# Interface mutations in a minibinder against YecD

The target is the isochorismatase family protein YecD from Pseudomonadota.

Target sequence: MRSPLPPRGAVLLLIDLQCAIDHPSWGERNNPGAERQVARLLAHWRAQGWPVWHVRHDSTDATSHYRPGQPGHAFKPETAPIAGESIIPKQTNSAFIGTDLEKTLRDHGHDALVVAGVITNNSVEATVRMAGNLGLQAWLVADGCFTFARTDWHGTPRSAEDIHAMSLANLDGEYCTVVTADALLNALG

Starting binder sequence: MKKDLTQEQRDAIAKAERAKDPDLDWKLRMVDKALEFAEDYPERREPYMKQLEVVLASIIEQVAQ

In silico complex, binder last:
Amino acid sequence: MRSPLPPRGAVLLLIDLQCAIDHPSWGERNNPGAERQVARLLAHWRAQGWPVWHVRHDSTDATSHYRPGQPGHAFKPETAPIAGESIIPKQTNSAFIGTDLEKTLRDHGHDALVVAGVITNNSVEATVRMAGNLGLQAWLVADGCFTFARTDWHGTPRSAEDIHAMSLANLDGEYCTVVTADALLNALG
Amino acid sequence: MKKDLTQEQRDAIAKAERAKDPDLDWKLRMVDKALEFAEDYPERREPYMKQLEVVLASIIEQVAQ
Repeated sequence: MRSPLPPRGAVLLLIDLQCAIDHPSWGERNNPGAERQVARLLAHWRAQGWPVWHVRHDSTDATSHYRPGQPGHAFKPETAPIAGESIIPKQTNSAFIGTDLEKTLRDHGHDALVVAGVITNNSVEATVRMAGNLGLQAWLVADGCFTFARTDWHGTPRSAEDIHAMSLANLDGEYCTVVTADALLNALG
Repeated sequence: MKKDLTQEQRDAIAKAERAKDPDLDWKLRMVDKALEFAEDYPERREPYMKQLEVVLASIIEQVAQ
């Protein structure tokens, strides 16, 4: 049975919170308050001295705003790393593929992750799904993630919130425990 | 636009506006946010200003084309 709340000192793992995500080509997002919720988690983790790790997407696509050398590659200021926080560069949707993330977690004795970031149904989902498959415990912060509208397989337009909710539903209970920022901060404070 | 920008940087923004750079609004929001955080967190000023310089260089480079 998965614990409803992470242990104190769980790694806060932030996914792809870079300026590229704000480019208008994405369309309308859900969760306009997500960065504020992540900033609240960051403030708490930093005050407690708990580990904060930032996944940086380094796209290999020449046209991507996530490509190194593009202005969109920079971390968003609201959630940017500070000294002492690790940066994990990745080139795929999963933060575990082609990175040192799993090894670094194991070497430091970390088996619990609190995950937030973007986009819910891509890098966040891929990373959380793999964390579950690797036997790590993951808590996914629903209101610290966001995504965008898209057309489903049958051609039906789906809102950003529909896409987000379905991704969370597919992950919750199977690969992670879905929580809110308030639930975490109230319990871990 | 924040008063911290140089005349060269302001001129480049004006040129990008006249050229109707489709990414200008997005780039200006990044500039505004970086300046806001540099002012609000002066102990972290250097990385925010470095980010701002990268964005402004992108605006300048776009206008030169």

All structures and outcomes are computed predictions, and none has been confirmed by experiment.

## Candidate 1: Y48F

The starting design serves as the first reference. Y48F removes the hydroxyl from a tyrosine in binder helix 3 that rests against target P77. The complex with the Y48F binder is predicted to be tighter than the reference complex, and this candidate becomes the reference. F48 still rests on P77. The ring appears sufficient for this contact, and the hydroxyl may be costly to hold beside a nonpolar proline.

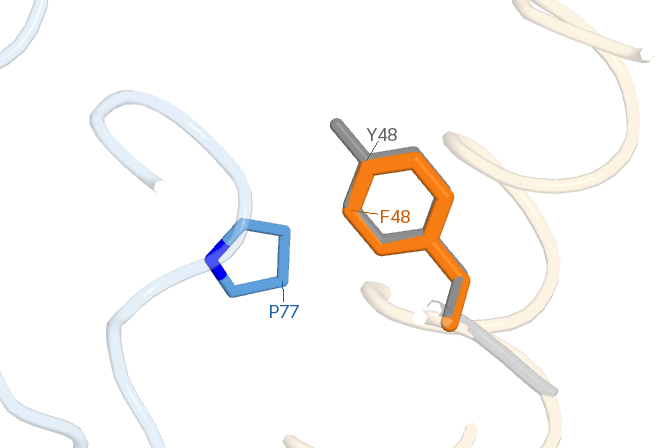
Y48F beside target P77, with the old side chain in gray, the new one in orange and the target in blue. Each close-up shows one of several predicted models, with close polar atoms joined by dashes; the text counts only contacts that most of the models share.

## Candidate 2: Q51T

Q51T shortens a helix 3 glutamine that contacts target A74 and hydrogen-bonds to the backbone of target F75. Set against the reference, the variant shows far inferior predicted binding and is discarded. T51 retains both interactions, but binder M30 separates from target P71, and binder R44 from target I82. A shorter, β-branched residue may reach the same partners only by shifting the binder.

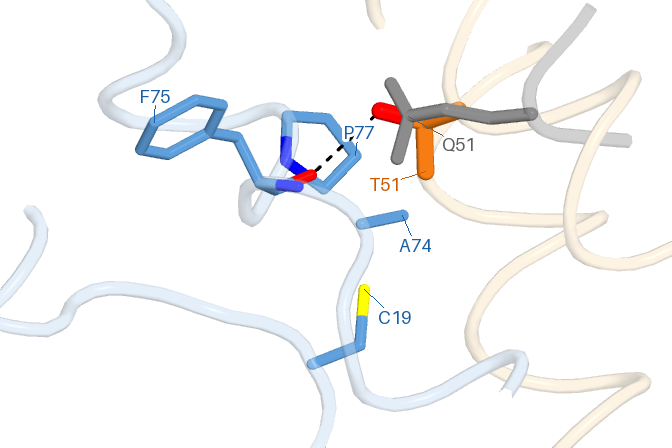
Q51T with target C19, A74, F75 and P77.

## Candidate 3: S58A

S58A removes the hydroxyl from a helix 3 serine lying against target P71. The modeled complex suggests that the mutation leaves binding essentially unchanged, and the reference keeps S58. A58 makes the same contact, so the hydroxyl probably contributes little.

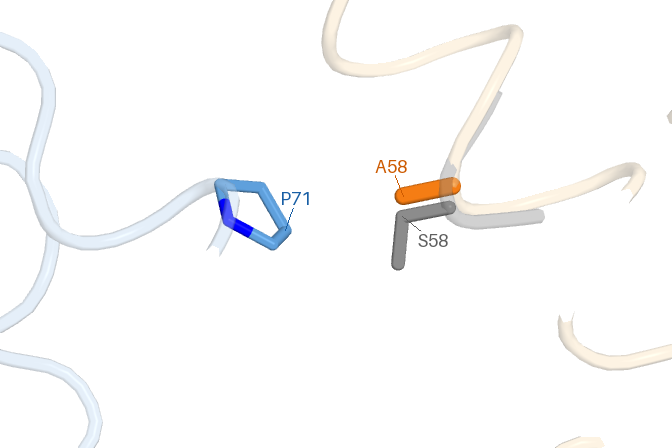
S58A beside target P71.

## Candidate 4: W26Q

W26Q replaces a helix 2 tryptophan that hydrogen-bonds to the backbone of target C19 and nestles among target D22, H23, P24, H65 and G72. The resulting complex is expected to be much looser than that of the reference, and W26 stays. The variant cannot be placed reliably on the target. Glutamine can donate a hydrogen bond, but it presumably cannot replace the broad surface of the indole ring.

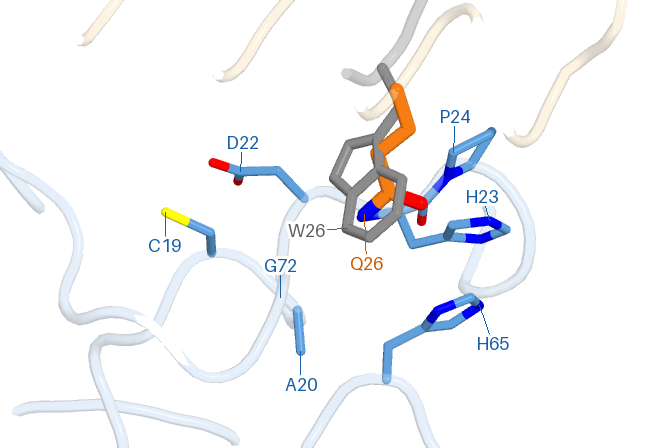
W26Q, laid onto the reference pose, with target C19, A20, D22, H23, P24, H65 and G72.

## Candidate 5: V55I

V55I enlarges a helix 3 valine that only grazes target P71. Compared with the reference, the variant is computed to bind less well and is not retained. I55 remains in equally marginal contact with P71. The added bulk brings no new packing, and the contacts do not explain the decline.

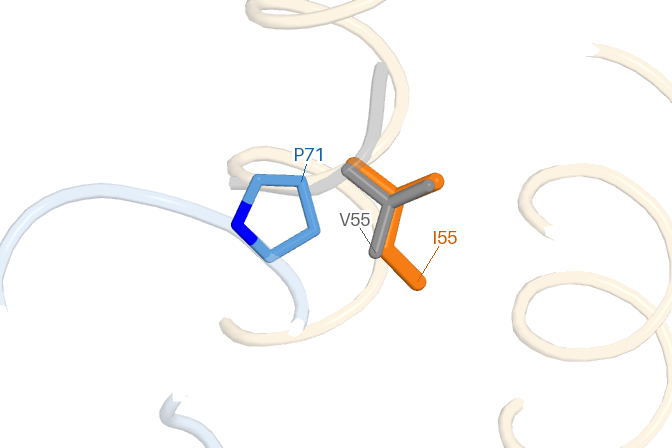
V55I beside target P71.

## Candidate 6: K33D

K33D reverses the charge of a helix 2 lysine that lies along target P77 and E78 and forms a salt bridge with the latter. The model indicates that the mutation greatly loosens binding relative to the reference, which keeps K33. D33 loses the packing and the salt bridge and places a carboxylate near E78. Charge repulsion probably compounds the loss of the long lysine side chain.

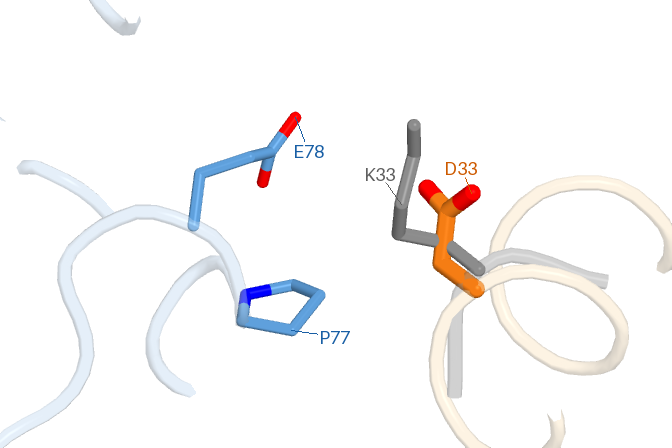
K33D with target P77 and E78.

## Candidate 7: F37L

F37L substitutes an aliphatic residue for a helix 2 phenylalanine that covers target P77 and E78. The binder bearing F37L is predicted to form a much looser complex than the reference and is set aside. L37 reaches P77 but not E78. Binder Q51 gains contact with P77, but binder K33 loses its own P77 contact and its salt bridge to E78, and binder R44 leaves target I82. The aromatic ring thus seems to support neighboring interactions as well as its own.

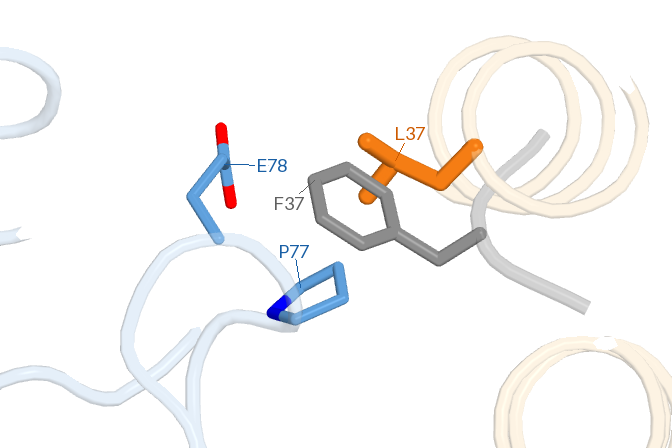
F37L with target P77 and E78.

## Candidate 8: D23L

D23L puts a hydrophobic residue in place of a helix 2 aspartate that hydrogen-bonds to target H23. Against the reference, the variant's computed binding is superior, and it becomes the new reference, carrying D23L + Y48F. L23 trades the hydrogen bond for packing against target H23 and P24. Binder P22 also meets P24, and binder V54 meets target P71. This wider nonpolar contact plausibly outweighs the lost bond.

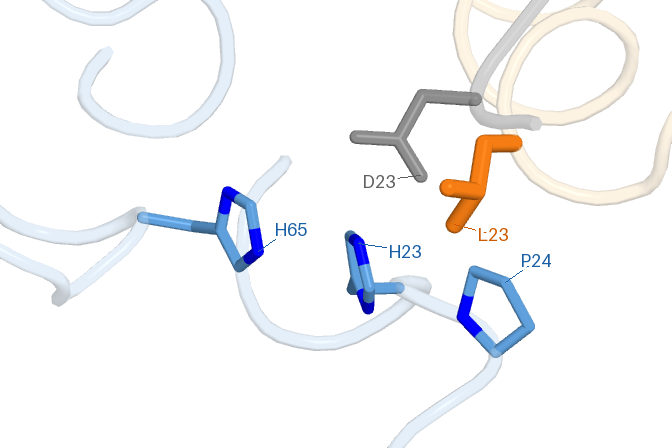
D23L with target H23, P24 and H65.

## Candidate 9: L23A + F37R + F48Y

L23A + F37R + F48Y alters the leucine on target H23 and P24, the phenylalanine on target P77 and E78, and the phenylalanine on P77 alone, respectively. Modeling suggests that the combination sharply weakens binding, and the reference stands. No dependable binding geometry emerges. The effect cannot be assigned to one mutation, although candidates 1 and 7 give grounds to suspect both phenylalanine replacements.

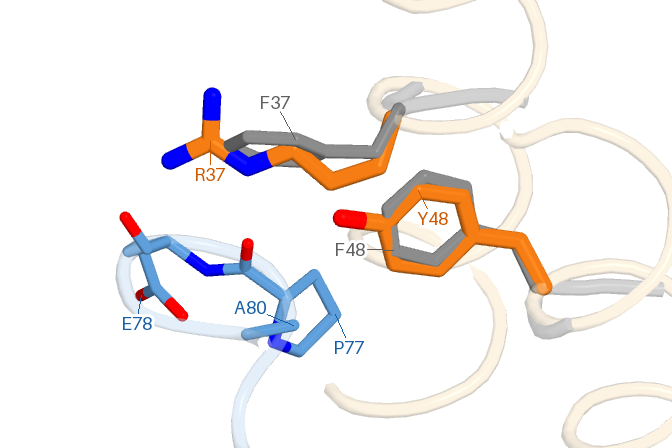
F37R + F48Y, laid onto the reference pose, with target P77, E78 and A80.

## Candidate 10: R44Y

R44Y replaces a binder loop arginine that touches target I82 and sits near the like-charged target R46. The complex is expected to be far looser with this binder than with the reference, so R44 remains. The variant's position on the target is uncertain. Any relief of charge repulsion appears insufficient, perhaps because a rigid ring cannot follow the path of the flexible arginine along I82.

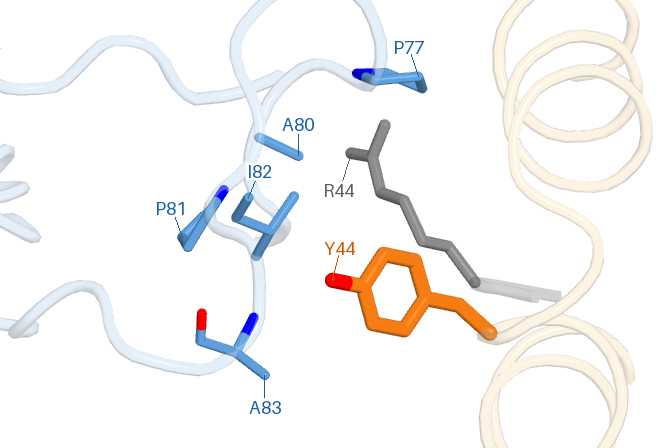
R44Y, laid onto the reference pose, with target P77, A80, P81, I82 and A83.

## Candidate 11: F48Y

F48Y returns the hydroxyl to the helix 3 ring that rests on target P77. The variant is inferior to the reference in predicted binding and is dropped. Y48 still contacts P77, but the hydrogen bond from binder Q51 to the target F75 backbone disappears. The result agrees with candidate 1 and suggests that accommodating the hydroxyl can disturb nearby interactions.

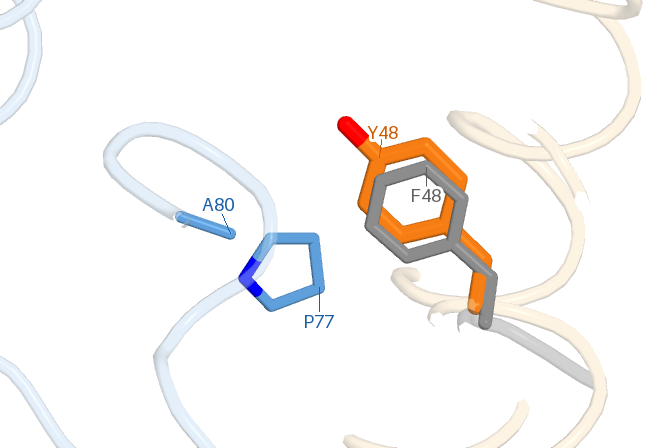
F48Y with target P77 and A80.

## Candidate 12: R29S + K33R + F48A

R29S + K33R + F48A changes a helix 2 arginine that brushes target D22, the lysine along target P77 and E78, and the helix 3 ring on P77. The prediction is that these mutations greatly loosen binding versus the reference, and none is kept. The complex is too uncertain for new contacts to be assigned. Removing the F48 ring is a plausible cause, but its effect is not separated from the others.

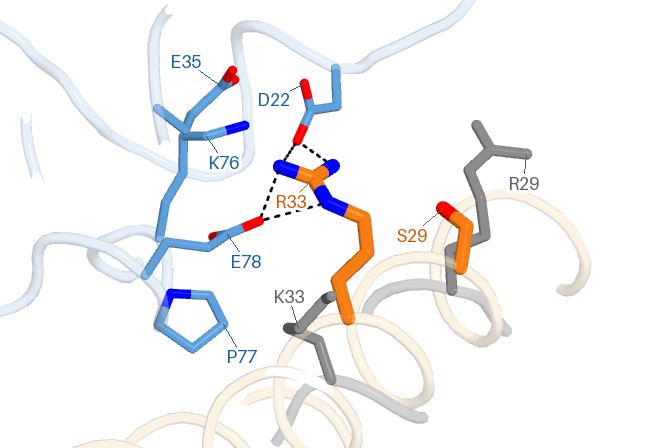
R29S + K33R with target D22, E35, K76, P77 and E78.

## Candidate 13: A34M + R44K + Q51M

A34M + R44K + Q51M replaces a helix 2 alanine that scarcely reaches target P77, the loop arginine on target I82, and the glutamine that engages target A74 and the F75 backbone. This binder is predicted to form a much looser complex than the reference and is rejected. It has no well-defined placement. Methionine cannot reproduce the side-chain hydrogen bonding of Q51, which may matter, though either other mutation could also contribute.

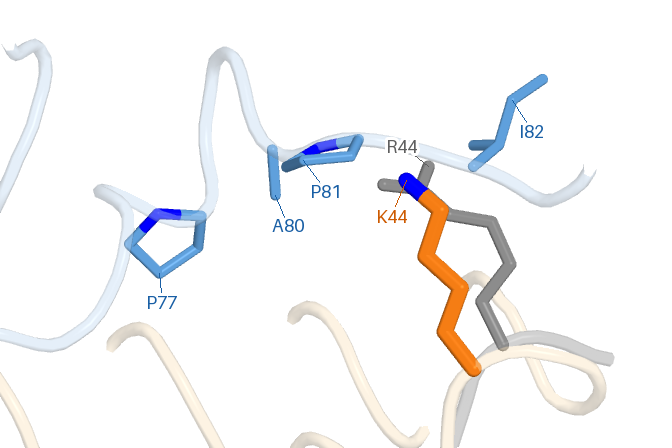
R44K with target P77, A80, P81 and I82.

## Candidate 14: L23D + M30I + A34L

L23D + M30I + A34L lies entirely in helix 2. In the reference, L23 contacts target H23 and P24, M30 contacts target C19 and P71, and A34 only skims target P77. Set against that design, the variant shows superior modeled binding and becomes the reference.

D23 recovers its hydrogen bond to H23, I30 contacts C19 alone, and L34 now packs against P77. Binder K27 gains contact with P71, while binder P22 and V54 lose theirs with P24 and P71, respectively. Leucine may fill space that alanine leaves empty beside P77, but no mutation can be credited individually. In particular, the result does not show that aspartate is preferable to leucine at position 23.

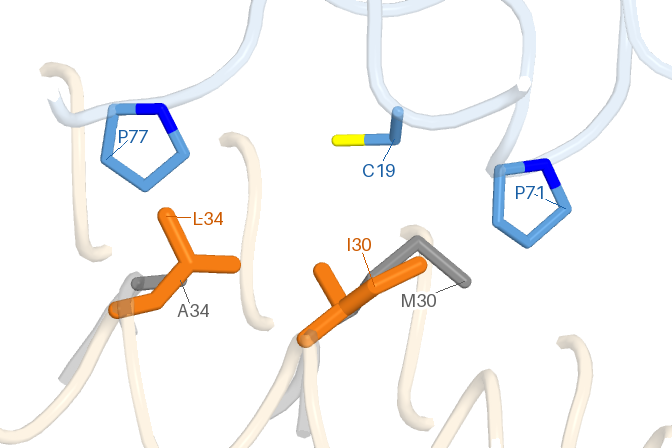
M30I + A34L with target C19, P71 and P77.

## Candidate 15: W26F + F37M + R44D

W26F + F37M + R44D replaces the tryptophan bonded to the target C19 backbone, the phenylalanine over target P77 and E78, and the arginine on target I82, which now also hydrogen-bonds to the target A80 backbone. Modeling points to much weaker binding than the reference, which is retained. No trustworthy pose is obtained. Phenylalanine lacks the indole NH, methionine lacks a ring, and aspartate lacks arginine's reach and donor groups, so any of these losses could contribute.

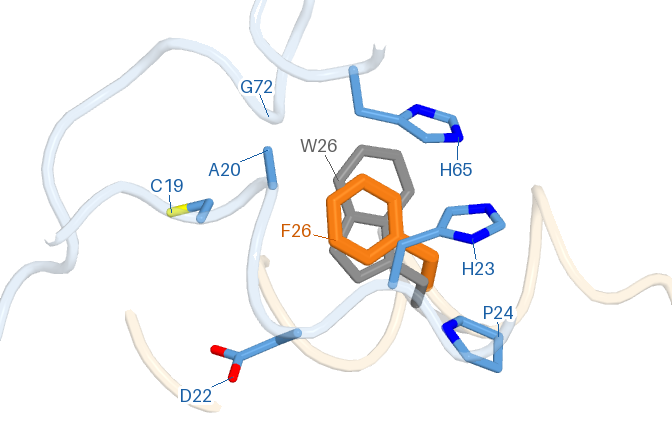
W26F with target C19, A20, D22, H23, P24, H65 and G72.

## Candidate 16: I30F + R44K + S58D

I30F + R44K + S58D changes the isoleucine on target C19, the arginine at target A80 and I82, and the serine on target P71. The complex bearing these mutations is expected to be far looser than the reference complex, and they are not carried forward. The binder's orientation is unresolved. Crowding at C19, poorer hydrogen bonding at A80 and a charge against P71 are all possible explanations. R44K also occurs in candidate 13 but is not isolated in either case.

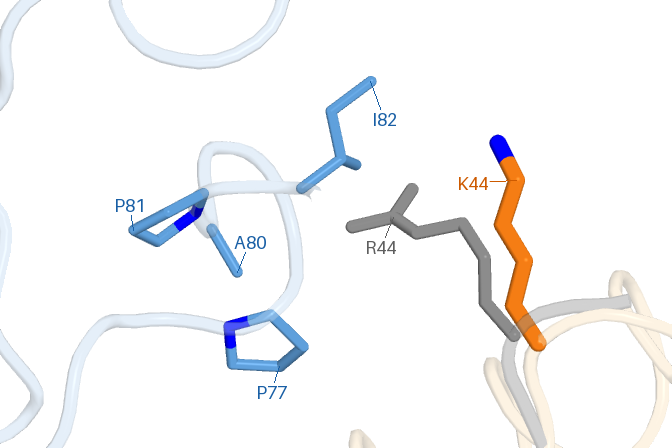
R44K, laid onto the reference pose, with target P77, A80, P81 and I82.

## Candidate 17: D23R

D23R puts a long, positive side chain in place of the aspartate hydrogen-bonded to target H23. In comparison with the reference, the variant's predicted binding is far inferior, and D23 stays. R23 leans on H23 without the hydrogen bond. Binder P22 gains contact with target P24, and binder K27 leaves target P71. Because leucine also forgoes the bond yet is favored in candidate 8, arginine's charge or length is the likelier problem.

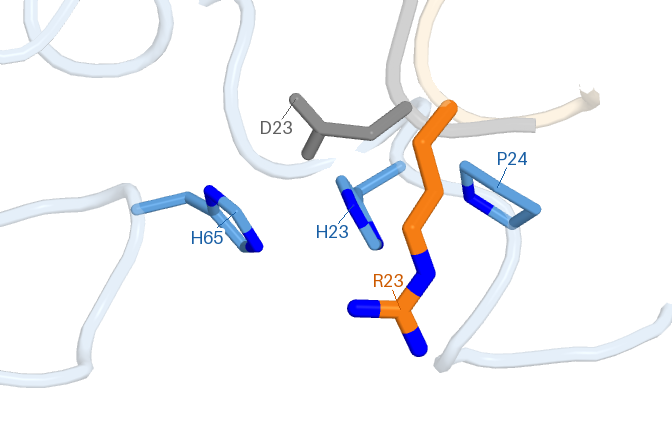
D23R with target H23, P24 and H65.

## Candidate 18: D23E

D23E lengthens the acidic side chain bonded to target H23 by a methylene group. The modeled complex suggests no appreciable change in binding, and the reference is kept. E23 preserves the hydrogen bond, while binder W26 gains and binder K27 loses contact with target P71. The site appears to tolerate the extra length when the carboxylate is conserved.

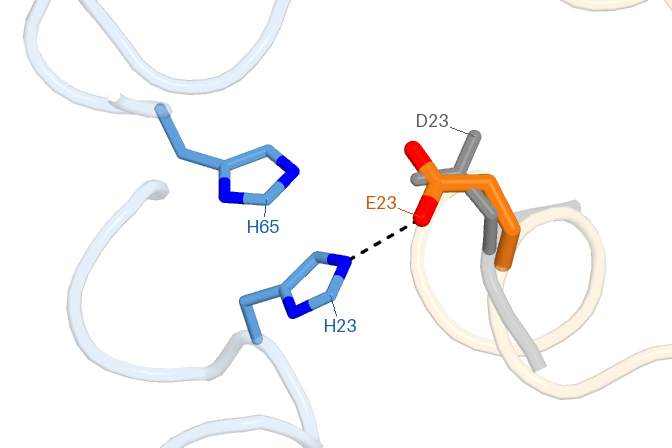
D23E with target H23 and H65.

## Final design and interface preferences

The best design is candidate 14, which differs from the start by M30I + A34L + Y48F. Its predicted binding is far better than that of the starting design, and its interface is modeled with confidence.

Final binder sequence: MKKDLTQEQRDAIAKAERAKDPDLDWKLRIVDKLLEFAEDYPERREPFMKQLEVVLASIIEQVAQ

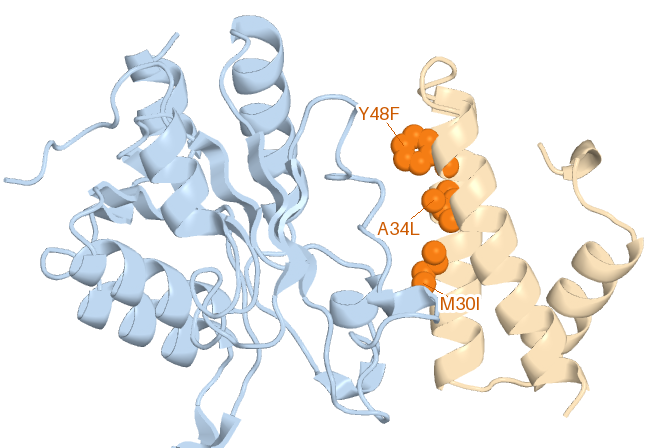
The final complex, with the target in pale blue, the binder in pale orange and the side chains of M30I + A34L + Y48F as orange spheres.

The predictions favor a binder anchored on two patches of YecD. At the first, tryptophan at binder position 26 hydrogen-bonds to the target C19 backbone and fills the space around target H23, P24 and H65, with binder I30 alongside. Binder position 23 accepts either an acidic residue that bonds to H23 or a leucine that packs against it.

At the second patch, the models favor surrounding target P77 with nonpolar surface: phenylalanine at binder positions 37 and 48 and leucine at 34, although L34, like I30, is supported only as part of a combination. Lysine suits position 33 beside target E78, even though the final model shows packing without the salt bridge. Binder Q51 and R44 provide long polar side chains that reach the target backbone at F75 and A80. Near target P71, serine or alanine serves at binder position 58, and valine is preferred to isoleucine at 55.

The predictions argue most strongly against giving up the aromatic rings at binder positions 26 and 37, and against arginine at 23, aspartate at 33, tyrosine at 44 and threonine at 51. Tyrosine at 48 carries a smaller but consistent predicted penalty.